The target is Programmed cell death protein 5.

Target sequence: MADEELEALRKQRMAELQAKHGDPSSDIAQQEAKQRESEMRNNILAQLLDQAARARLSNLALVKPEKAKAVENYLIQMGRFGQLGGKVTEQGLIEILEKVSQQTDKKTTVKFNRRKVLDSDEED

Starting nanobody, numbered sequentially along its chain: QVQLQESGGGLVQAGGSLRLSCAASGNIDSDYGVGWYRQAPGKEREFVAGIFEGLTIYADSVKGRFTISRDNAKNTVYLQMNSLKPEDTAVYYCAAHRLFSDEDYWGQGTQVTVSS

A model of the two together, with the target as the first chain:
Amino acid sequence: MADEELEALRKQRMAELQAKHGDPSSDIAQQEAKQRESEMRNNILAQLLDQAARARLSNLALVKPEKAKAVENYLIQMGRFGQLGGKVTEQGLIEILEKVSQQTDKKTTVKFNRRKVLDSDEED
Amino acid sequence: QVQLQESGGGLVQAGGSLRLSCAASGNIDSDYGVGWYRQAPGKEREFVAGIFEGLTIYADSVKGRFTISRDNAKNTVYLQMNSLKPEDTAVYYCAAHRLFSDEDYWGQGTQVTVSS
């Protein structure tokens, strides 16, 4: 309840700052730039993923958009490193998803509570 | 805007170890991947290791011997090189690659020489 009101205030403040940055033509330019970035992201990902991997990532984006974006960013960085020798297969994507999920999904960490408790006892 | 400086290179005997550092001036946040590359005399530059948001990538020739890590508090990326071979002799460069940017930032390089 209070968190939602705080989020709304933050979004309103961000919109006010953006309006101070530009006139109406600046708002149109920002919308066009965001759409161009999205098209660039999609074009880059189409070059990096085979058809099955693209379909799986698209389905993930519908259910868990934050994880899908994190995986997309990681894939783009792997391409920058020159470490995608060919298109990423669906199996390759699954391995990347597991790595990213372990870093970002606290609910999965609850399933590993027994192991985490054992690791804590190792400090003695 | 981002400046990178490598350190830690030098002469080492085969089987030895070195740790390279890549210190950044400027903000290297989660939008940057940092990679180590190397160029041996007369050869093309090749990828060695990279790190992005805690996920690591290694070239096949260094897997199991090299470890990349990142210390966000020091704004520094490290390359721990173990079991060094003469074939690892090269100038080592670090680079930062920002997401959705064509601009890359490169250090000046540090020489690593592994003697027999």
């Amino acid at each position: 309840m209070a968190d939602e009101e705080l989020e709304a205030l933050r979004k309103q403040r961000m919109a006010e700052l953006q309006a101070k940055h530009g006139d109406p033509s600046s708002d149109i330019a920002q919308q066009e730039a965001k759409q161009r970035e999205s098209e660039m992201r999609n074009n880059i990902l189409a070059q990096l993923l085979d058809q099955a991997a693209r379909a799986r990532l698209s389905n993930l984006a519908l259910v868990k958009p934050e994880k899908a974006k994190a995986v997309e960013n990681y894939l783009i960085q792997m391409g920058r490193f020159g470490q995608l020798g060919g298109k990423v297969t669906e199996q390759g994507l699954i391995e990347i998803l597991e790595k990213v999920s372990q870093q970002t999904d606290k609910k999965t960490t609850v399933k590993f509570n027994r192991r985490k408790v054992l690791d804590s006892d190792e400090e003695d | 805007q981002v400046q990178l400086q490598e350190s830690g290179g030098g002469l080492v005997q085969a089987g030895g170890s070195l740790r390279l550092s890549c210190a950044a001036s400027g903000n290297i946040d989660s939008d940057y991947g940092v990679g180590w590359y190397r160029q041996a005399p007369g050869k093309e530059r090749e990828f060695v290791a990279g790190i992005f948001e805690g996920l690591t990538i290694y070239a096949d020739s260094v897997k199991g011997r090299f470890t990349i890590s990142r210390d966000n508090a020091k704004n520094t990326v490290y390359l721990q090189m173990n079991s060094l071979k003469p074939e690892d002799t090269a100038v080592y460069y670090c680079a930062a690659h920002r997401l959705f940017s064509d601009e890359d930032y490169w250090g000046q390089g540090t020489q690593v020489t592994v003697s027999s």

All structures and binding outcomes described here are computed predictions, not measurements.

## Mutant 1: G35N, L55F

The mutant combining G35N in CDR1 with L55F in CDR2 is predicted to bind far worse than the starting design, our first incumbent. In that design, the binder's G35 grazes target F81, while its L55 rests against target Y74 and Q103. The mutant cannot be placed reliably on the target, so there are no new contacts to inspect. Asparagine may crowd a space that suits glycine, but either change could be responsible. Neither is kept.

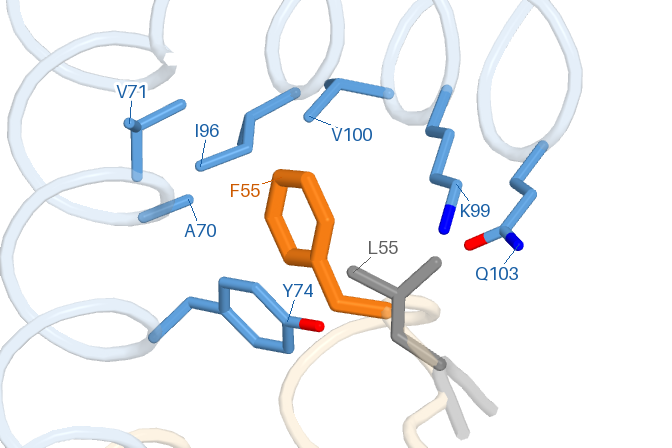
L55F near target Y74, V100 and Q103, with the old side chain gray, the new one orange and target residues blue. In every panel, a dashed line is a polar contact in that particular model; the description keeps to bonds found in a majority of the models.

## Mutant 2: I51L, S101T

With I51L in CDR2 and S101T in CDR3, modelled binding appears essentially unaffected. Binder residue 51 only brushes target F81 in either form. Binder residue 101 keeps its backbone hydrogen bond to target R80, which plausibly explains why threonine's extra methyl group matters little. The incumbent stays.

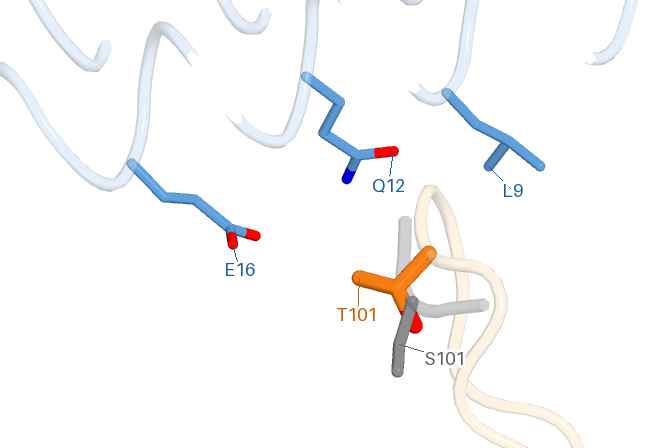
S101T with target L9, Q12 and E16, the old binder overlaid on the new pose.

## Mutant 3: I57Y, F100L

In this binder, I57Y in CDR2 and F100L in CDR3 boost predicted binding. The binder's I57 lies against target Y74, M78, F81 and Q83. Tyrosine trades Q83 for Q77 and adds a hydrogen bond to the backbone of Y74, something an isoleucine side chain cannot do. At binder position 100, leucine meets target E37, R41 and I76, just as phenylalanine does. The new bond may help, although its effect is not isolated. Both changes enter the incumbent.

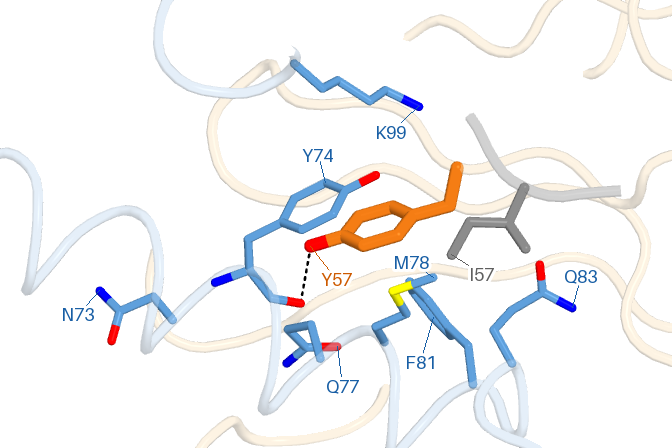
I57Y among target Y74, Q77, M78, F81 and Q83.

## Mutant 4: V34Y, F52L, L55N

Set against the incumbent, the mutant with V34Y in CDR1 and F52L and L55N in CDR2 is predicted to bind worse. Binder residue 34 remains at the fringe of target F81, and residue 52 still meets target N73 and Q77. Asparagine at 55 holds target Y74 but loses Q103, perhaps because a polar amide replaces leucine's hydrophobic surface poorly. The binder's H97 and L99 also lose their contacts with target Q77. The changes are discarded.

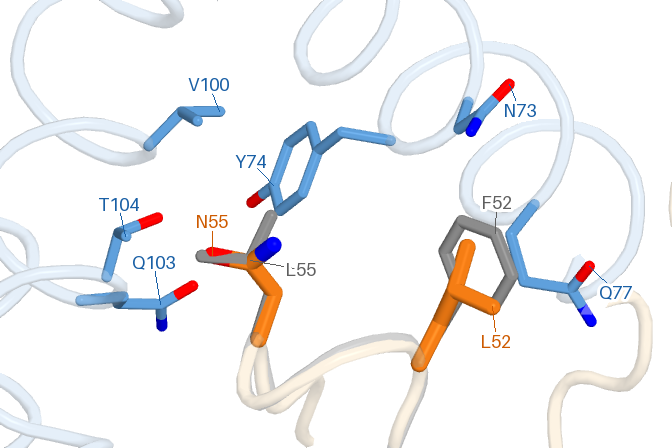
L55N and F52L near target N73, Y74, Q77 and Q103, the old binder overlaid on the new pose.

## Mutant 5: G33I, Y57L

In the presence of G33I in CDR1 and Y57L in CDR2, computed binding appears enhanced. The binder's G33 scarcely reaches target Q77 and F81, whereas isoleucine settles against I76, Q77, R80 and F81, seemingly filling a gap beside the target helix.

Leucine at binder position 57 gives up tyrosine's hydrogen bond, keeps target Y74, Q77 and M78, and exchanges F81 for Q83. Target Q77 gains backbone hydrogen bonds with binder I51 and L55 while losing the one with H97. The pair is carried forward, and the credit cannot be divided.

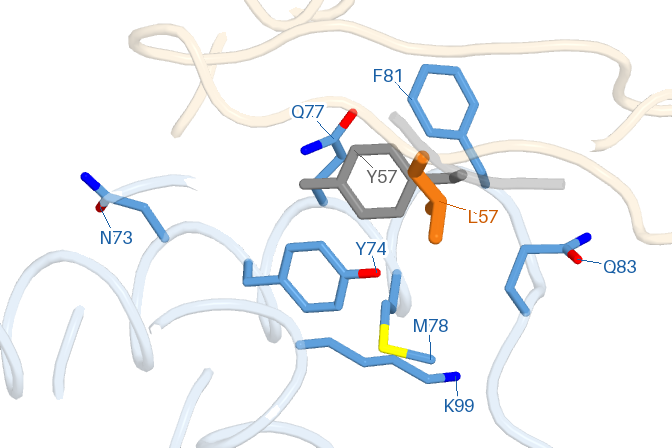
Y57L beside target Y74, Q77, M78, F81 and Q83.

## Mutant 6: L55F, D102N

Together, L55F in CDR2 and D102N in CDR3 leave expected binding about the same. Phenylalanine at 55 retains target Y74 and Q103 and reaches V100, but loses A70 and the backbone hydrogen bond to Q77. Binder residue 102 goes from skimming target R80 to having no stable partner. The incumbent stands. Because L55F is tolerated here, G35N becomes the likelier cause of the first mutant's result.

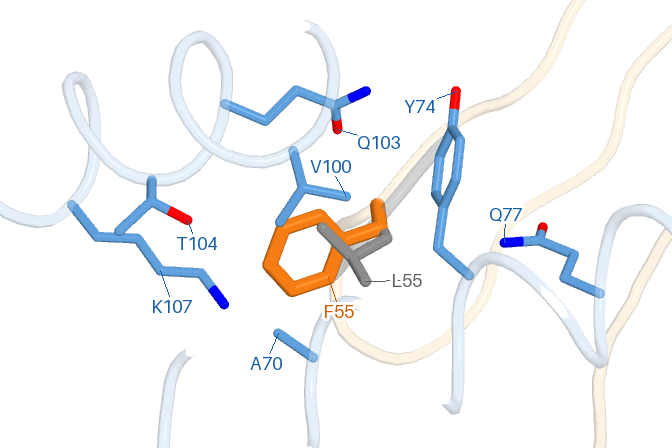
L55F among target A70, Y74, Q77, V100 and Q103.

## Mutant 7: G35F, S101W

The mutant bearing G35F in CDR1 and S101W in CDR3 is judged worse than the incumbent in predicted binding. The nanobody adopts a different pose, with residue 35 leaving the edge of target F81 to lie against R36 and E37. Tryptophan at 101 loses serine's backbone hydrogen bond to target R80 and finds no lasting replacement. The original arrangement probably lacks room for one or both bulky rings, and neither is kept.

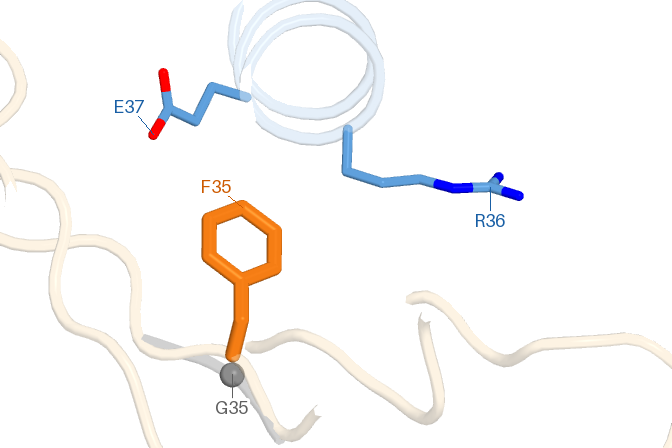
G35F with target R36 and E37, the old binder overlaid on the new pose.

## Mutant 8: L55A, E103D

With L55A in CDR2 and E103D in CDR3, modelled binding appears greatly diminished, and no dependable pose emerges. In the incumbent, binder L55 touches target A70, Y74 and Q103 and makes a backbone hydrogen bond to Q77, while binder E103 has no persistent contact. Trimming away leucine's hydrophobic bulk is therefore the more plausible cause. Both changes are dropped.

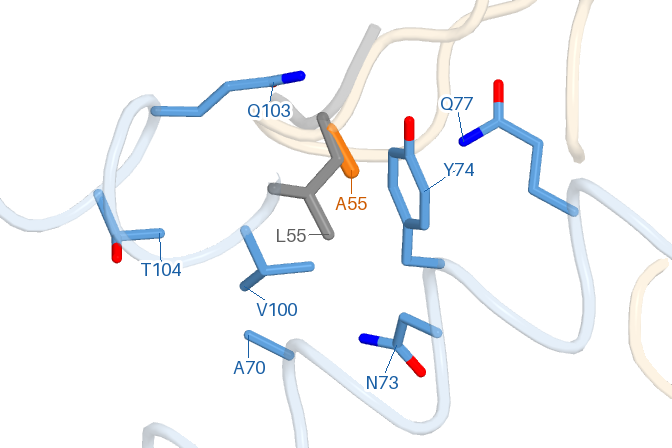
L55A near target A70, Y74, Q77 and Q103, the mutant overlaid on the incumbent's pose.

## Mutant 9: E53S, G54Y

In CDR2, E53S and G54Y sharply reduce predicted binding. The incumbent's E53 only brushes target N73, and its G54 does the same with target Q103. Such light contacts do not explain the loss, and the mutant's placement is too uncertain to interpret. Glycine may permit a loop shape that tyrosine disfavors. The incumbent is retained.

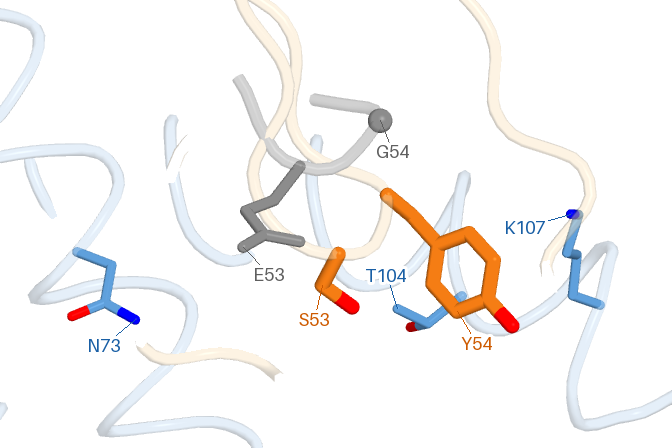
G54Y and E53S with target N73, T104 and K107.

## Mutant 10: F52P, L57I

Compared with the incumbent, the CDR2 mutant carrying F52P and L57I is expected to bind worse. Proline at 52 keeps target Q77 but loses N73. Isoleucine at 57 keeps target M78 and picks up F81, but lets go of Y74, Q77 and Q83. The backbone hydrogen bond between binder I51 and target Q77 also disappears. Proline's rigid ring or isoleucine's different branching may spoil the loop's fit along the helix. Neither change is adopted.

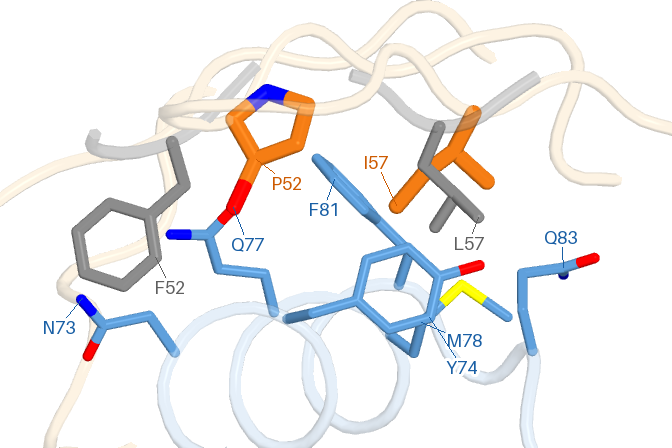
L57I and F52P facing target N73, Y74, Q77, M78 and F81.

## Mutant 11: V34M, S101G

In the presence of V34M in CDR1 and S101G in CDR3, computed binding appears stronger. The contacts offer no clear reason: binder residue 34 still grazes target F81, and binder residue 101 keeps its backbone hydrogen bond to target R80. Glycine might let the loop form that bond with less strain, or methionine might improve packing within the nanobody. This mutant becomes the incumbent.

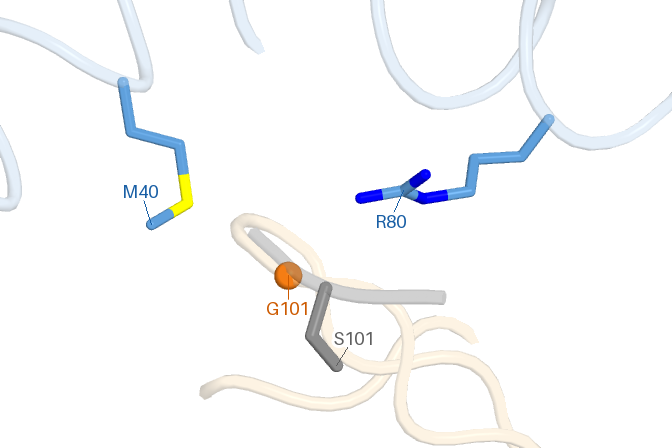
S101G near target M40 and R80.

## Mutant 12: G35N, L100F

In this binder, G35N in CDR1 and L100F in CDR3 severely reduce predicted binding. The incumbent's G35 borders target F81 and its L100 leans on target E37 and R41, but the mutant yields no trustworthy pose. The starting design accommodates phenylalanine at 100, whereas each replacement of G35 accompanies a loss. That suggests position 35 has little room for a side chain. Both changes are set aside.

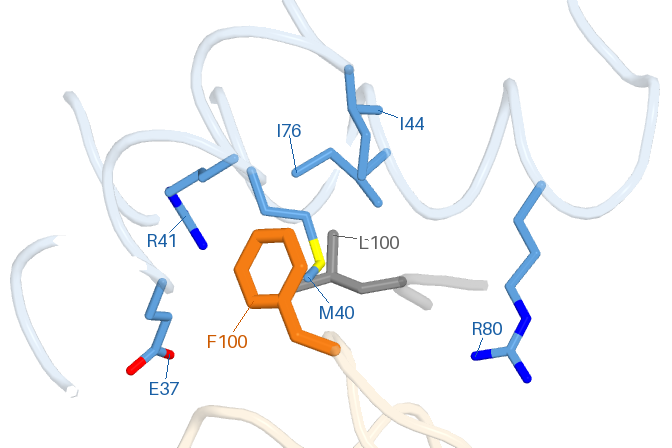
L100F among target E37, M40, R41, I44 and I76.

## Mutant 13: D31N, R98Y, L99Y

The mutant with D31N in CDR1 and R98Y and L99Y in CDR3 is predicted to bind better than the incumbent. Binder residue 31 has no stable target contact in either form, and residue 98 keeps its backbone hydrogen bond to target R80. Removing a positive charge near that arginine may be favorable.

Tyrosine at binder position 99 preserves leucine's contact with target I76 and loses its backbone bond to R80, but now lies against target E37 and hydrogen-bonds to it. A ring tipped with a hydroxyl suits this mix of hydrophobic and acidic neighbors. The changes are carried forward as a group, their separate effects unknown.

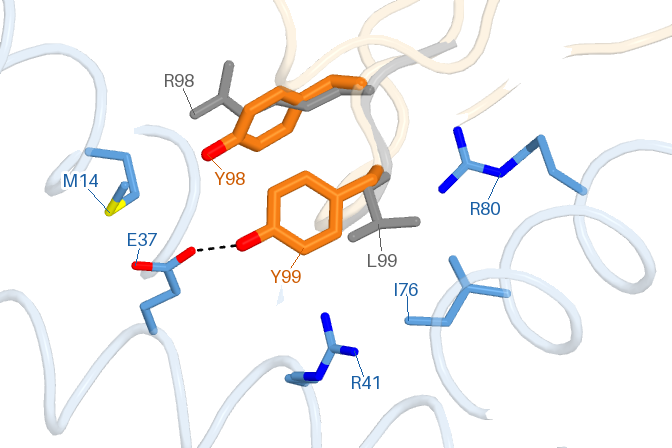
L99Y and R98Y near target E37, R41, I76 and R80, the old binder overlaid on the new pose.

## Mutant 14: G50R, L100I

With G50R in CDR2 and L100I in CDR3, modelled binding appears diminished. Where binder G50 hardly meets the target, arginine lies along target F81 and hydrogen-bonds to Q83. However, the pose shifts, and the binder's framework residues Y37 and F47 lose their hold on F81. Isoleucine at 100 retains target M40 and I44 but loses E37 and R41. The new contacts seem not to repay those displaced, and the incumbent stays.

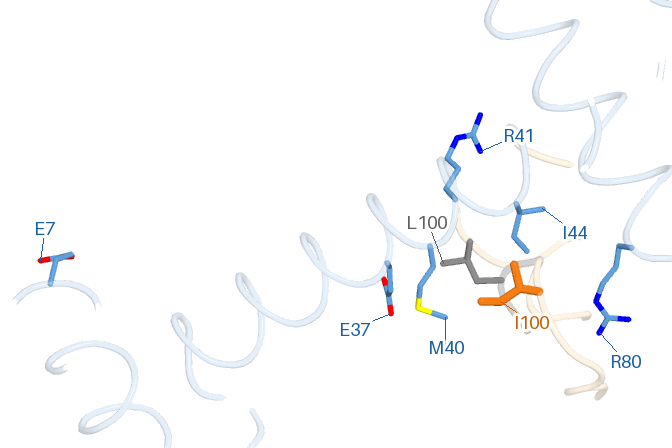
L100I beside target E37, M40, R41 and I44.

## Mutant 15: I33G, L100Y, G101S

Combining I33G in CDR1 with L100Y and G101S in CDR3 greatly reduces expected binding. Glycine at 33 gives up isoleucine's packing against target I76, Q77, R80 and F81, leaving only a faint touch on F81. Tyrosine at 100 keeps target E37, M40 and R41 but misses the hydrophobic I44, and binder Y99 switches its hydrogen bond from target E37 to R41. Serine at 101 preserves the backbone bond to target R80. The gap at 33 is a likely contributor, though not an isolated one. None of the changes is kept.

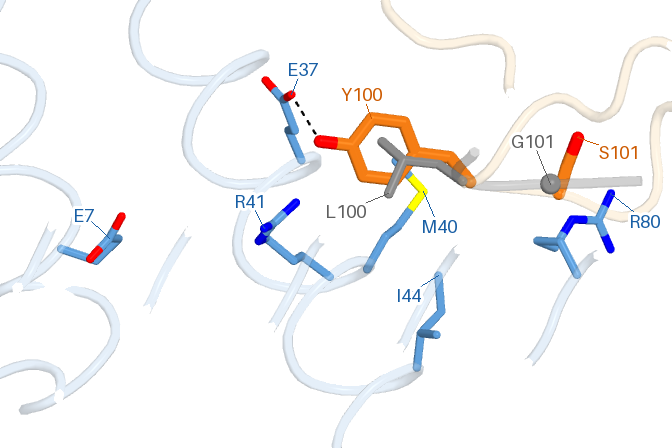
L100Y and G101S with target E37, M40, R41, I44 and R80.

## Mutant 16: E53N, L55Q

Weighed against the incumbent, the CDR2 mutant with E53N and L55Q is predicted to bind worse. Asparagine at 53 loosens the contact with target N73. Glutamine at 55 keeps target A70, Y74 and the backbone bond to Q77, but loses Q103, as does neighboring binder T56. Binder K63 also comes close to target K99, where the like charges may repel. The result fits a preference for a hydrophobic residue at 55, and the incumbent stands.

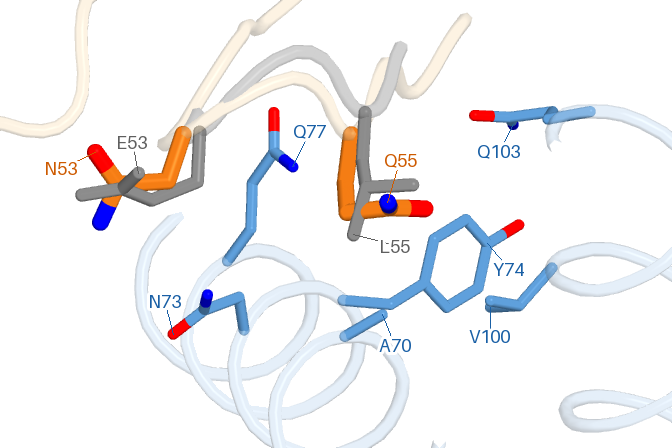
L55Q and E53N near target A70, N73, Y74, Q77 and Q103.

## What the predictions favor

The best design is mutant 13, which is predicted to bind far better than the starting nanobody and has a confidently modelled interface. It carries D31N, G33I, V34M, I57L, R98Y, L99Y, F100L and S101G.

Final sequence: QVQLQESGGGLVQAGGSLRLSCAASGNIDSNYIMGWYRQAPGKEREFVAGIFEGLTLYADSVKGRFTISRDNAKNTVYLQMNSLKPEDTAVYYCAAHYYLGDEDYWGQGTQVTVSS

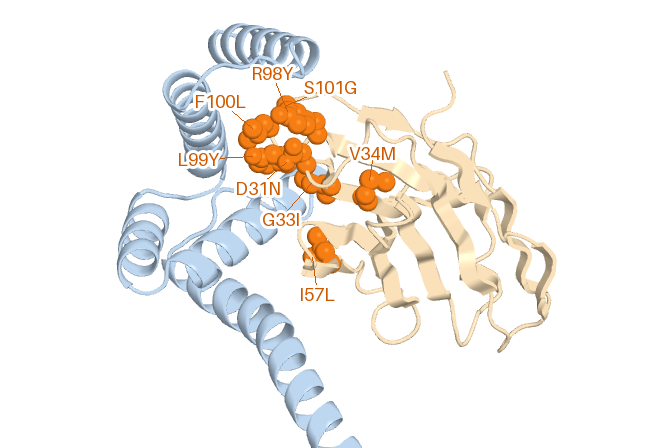
The final complex, with the target pale blue, the binder pale orange and side chains that differ from the start as orange spheres.

Because the changes come in groups, preferences at single positions are inferences. The predictions favor hydrophobic coverage of the target's helical surface from A70 to F81. On the binder, that means isoleucine at 33, phenylalanine at 52, a sizeable hydrophobic residue such as leucine at 55, and leucine at 57, with framework Y37 and F47 resting on target F81. Backbone hydrogen bonds from CDR2 to target Q77 and Q103 complete this patch.

In CDR3, the predictions favor holding target R80 through a salt bridge with binder D104 and backbone bonds from positions 98 and 101, with glycine preferred at 101. Tyrosine at 99 bridges target E37 and I76, while leucine at 100 covers target E37, M40, R41 and I44.

They disfavor replacing the binder's glycines at 35, 50 and 54 with larger residues, putting a small or polar side chain at 55, introducing proline at 52 or tryptophan at 101, and removing the side chain at 33.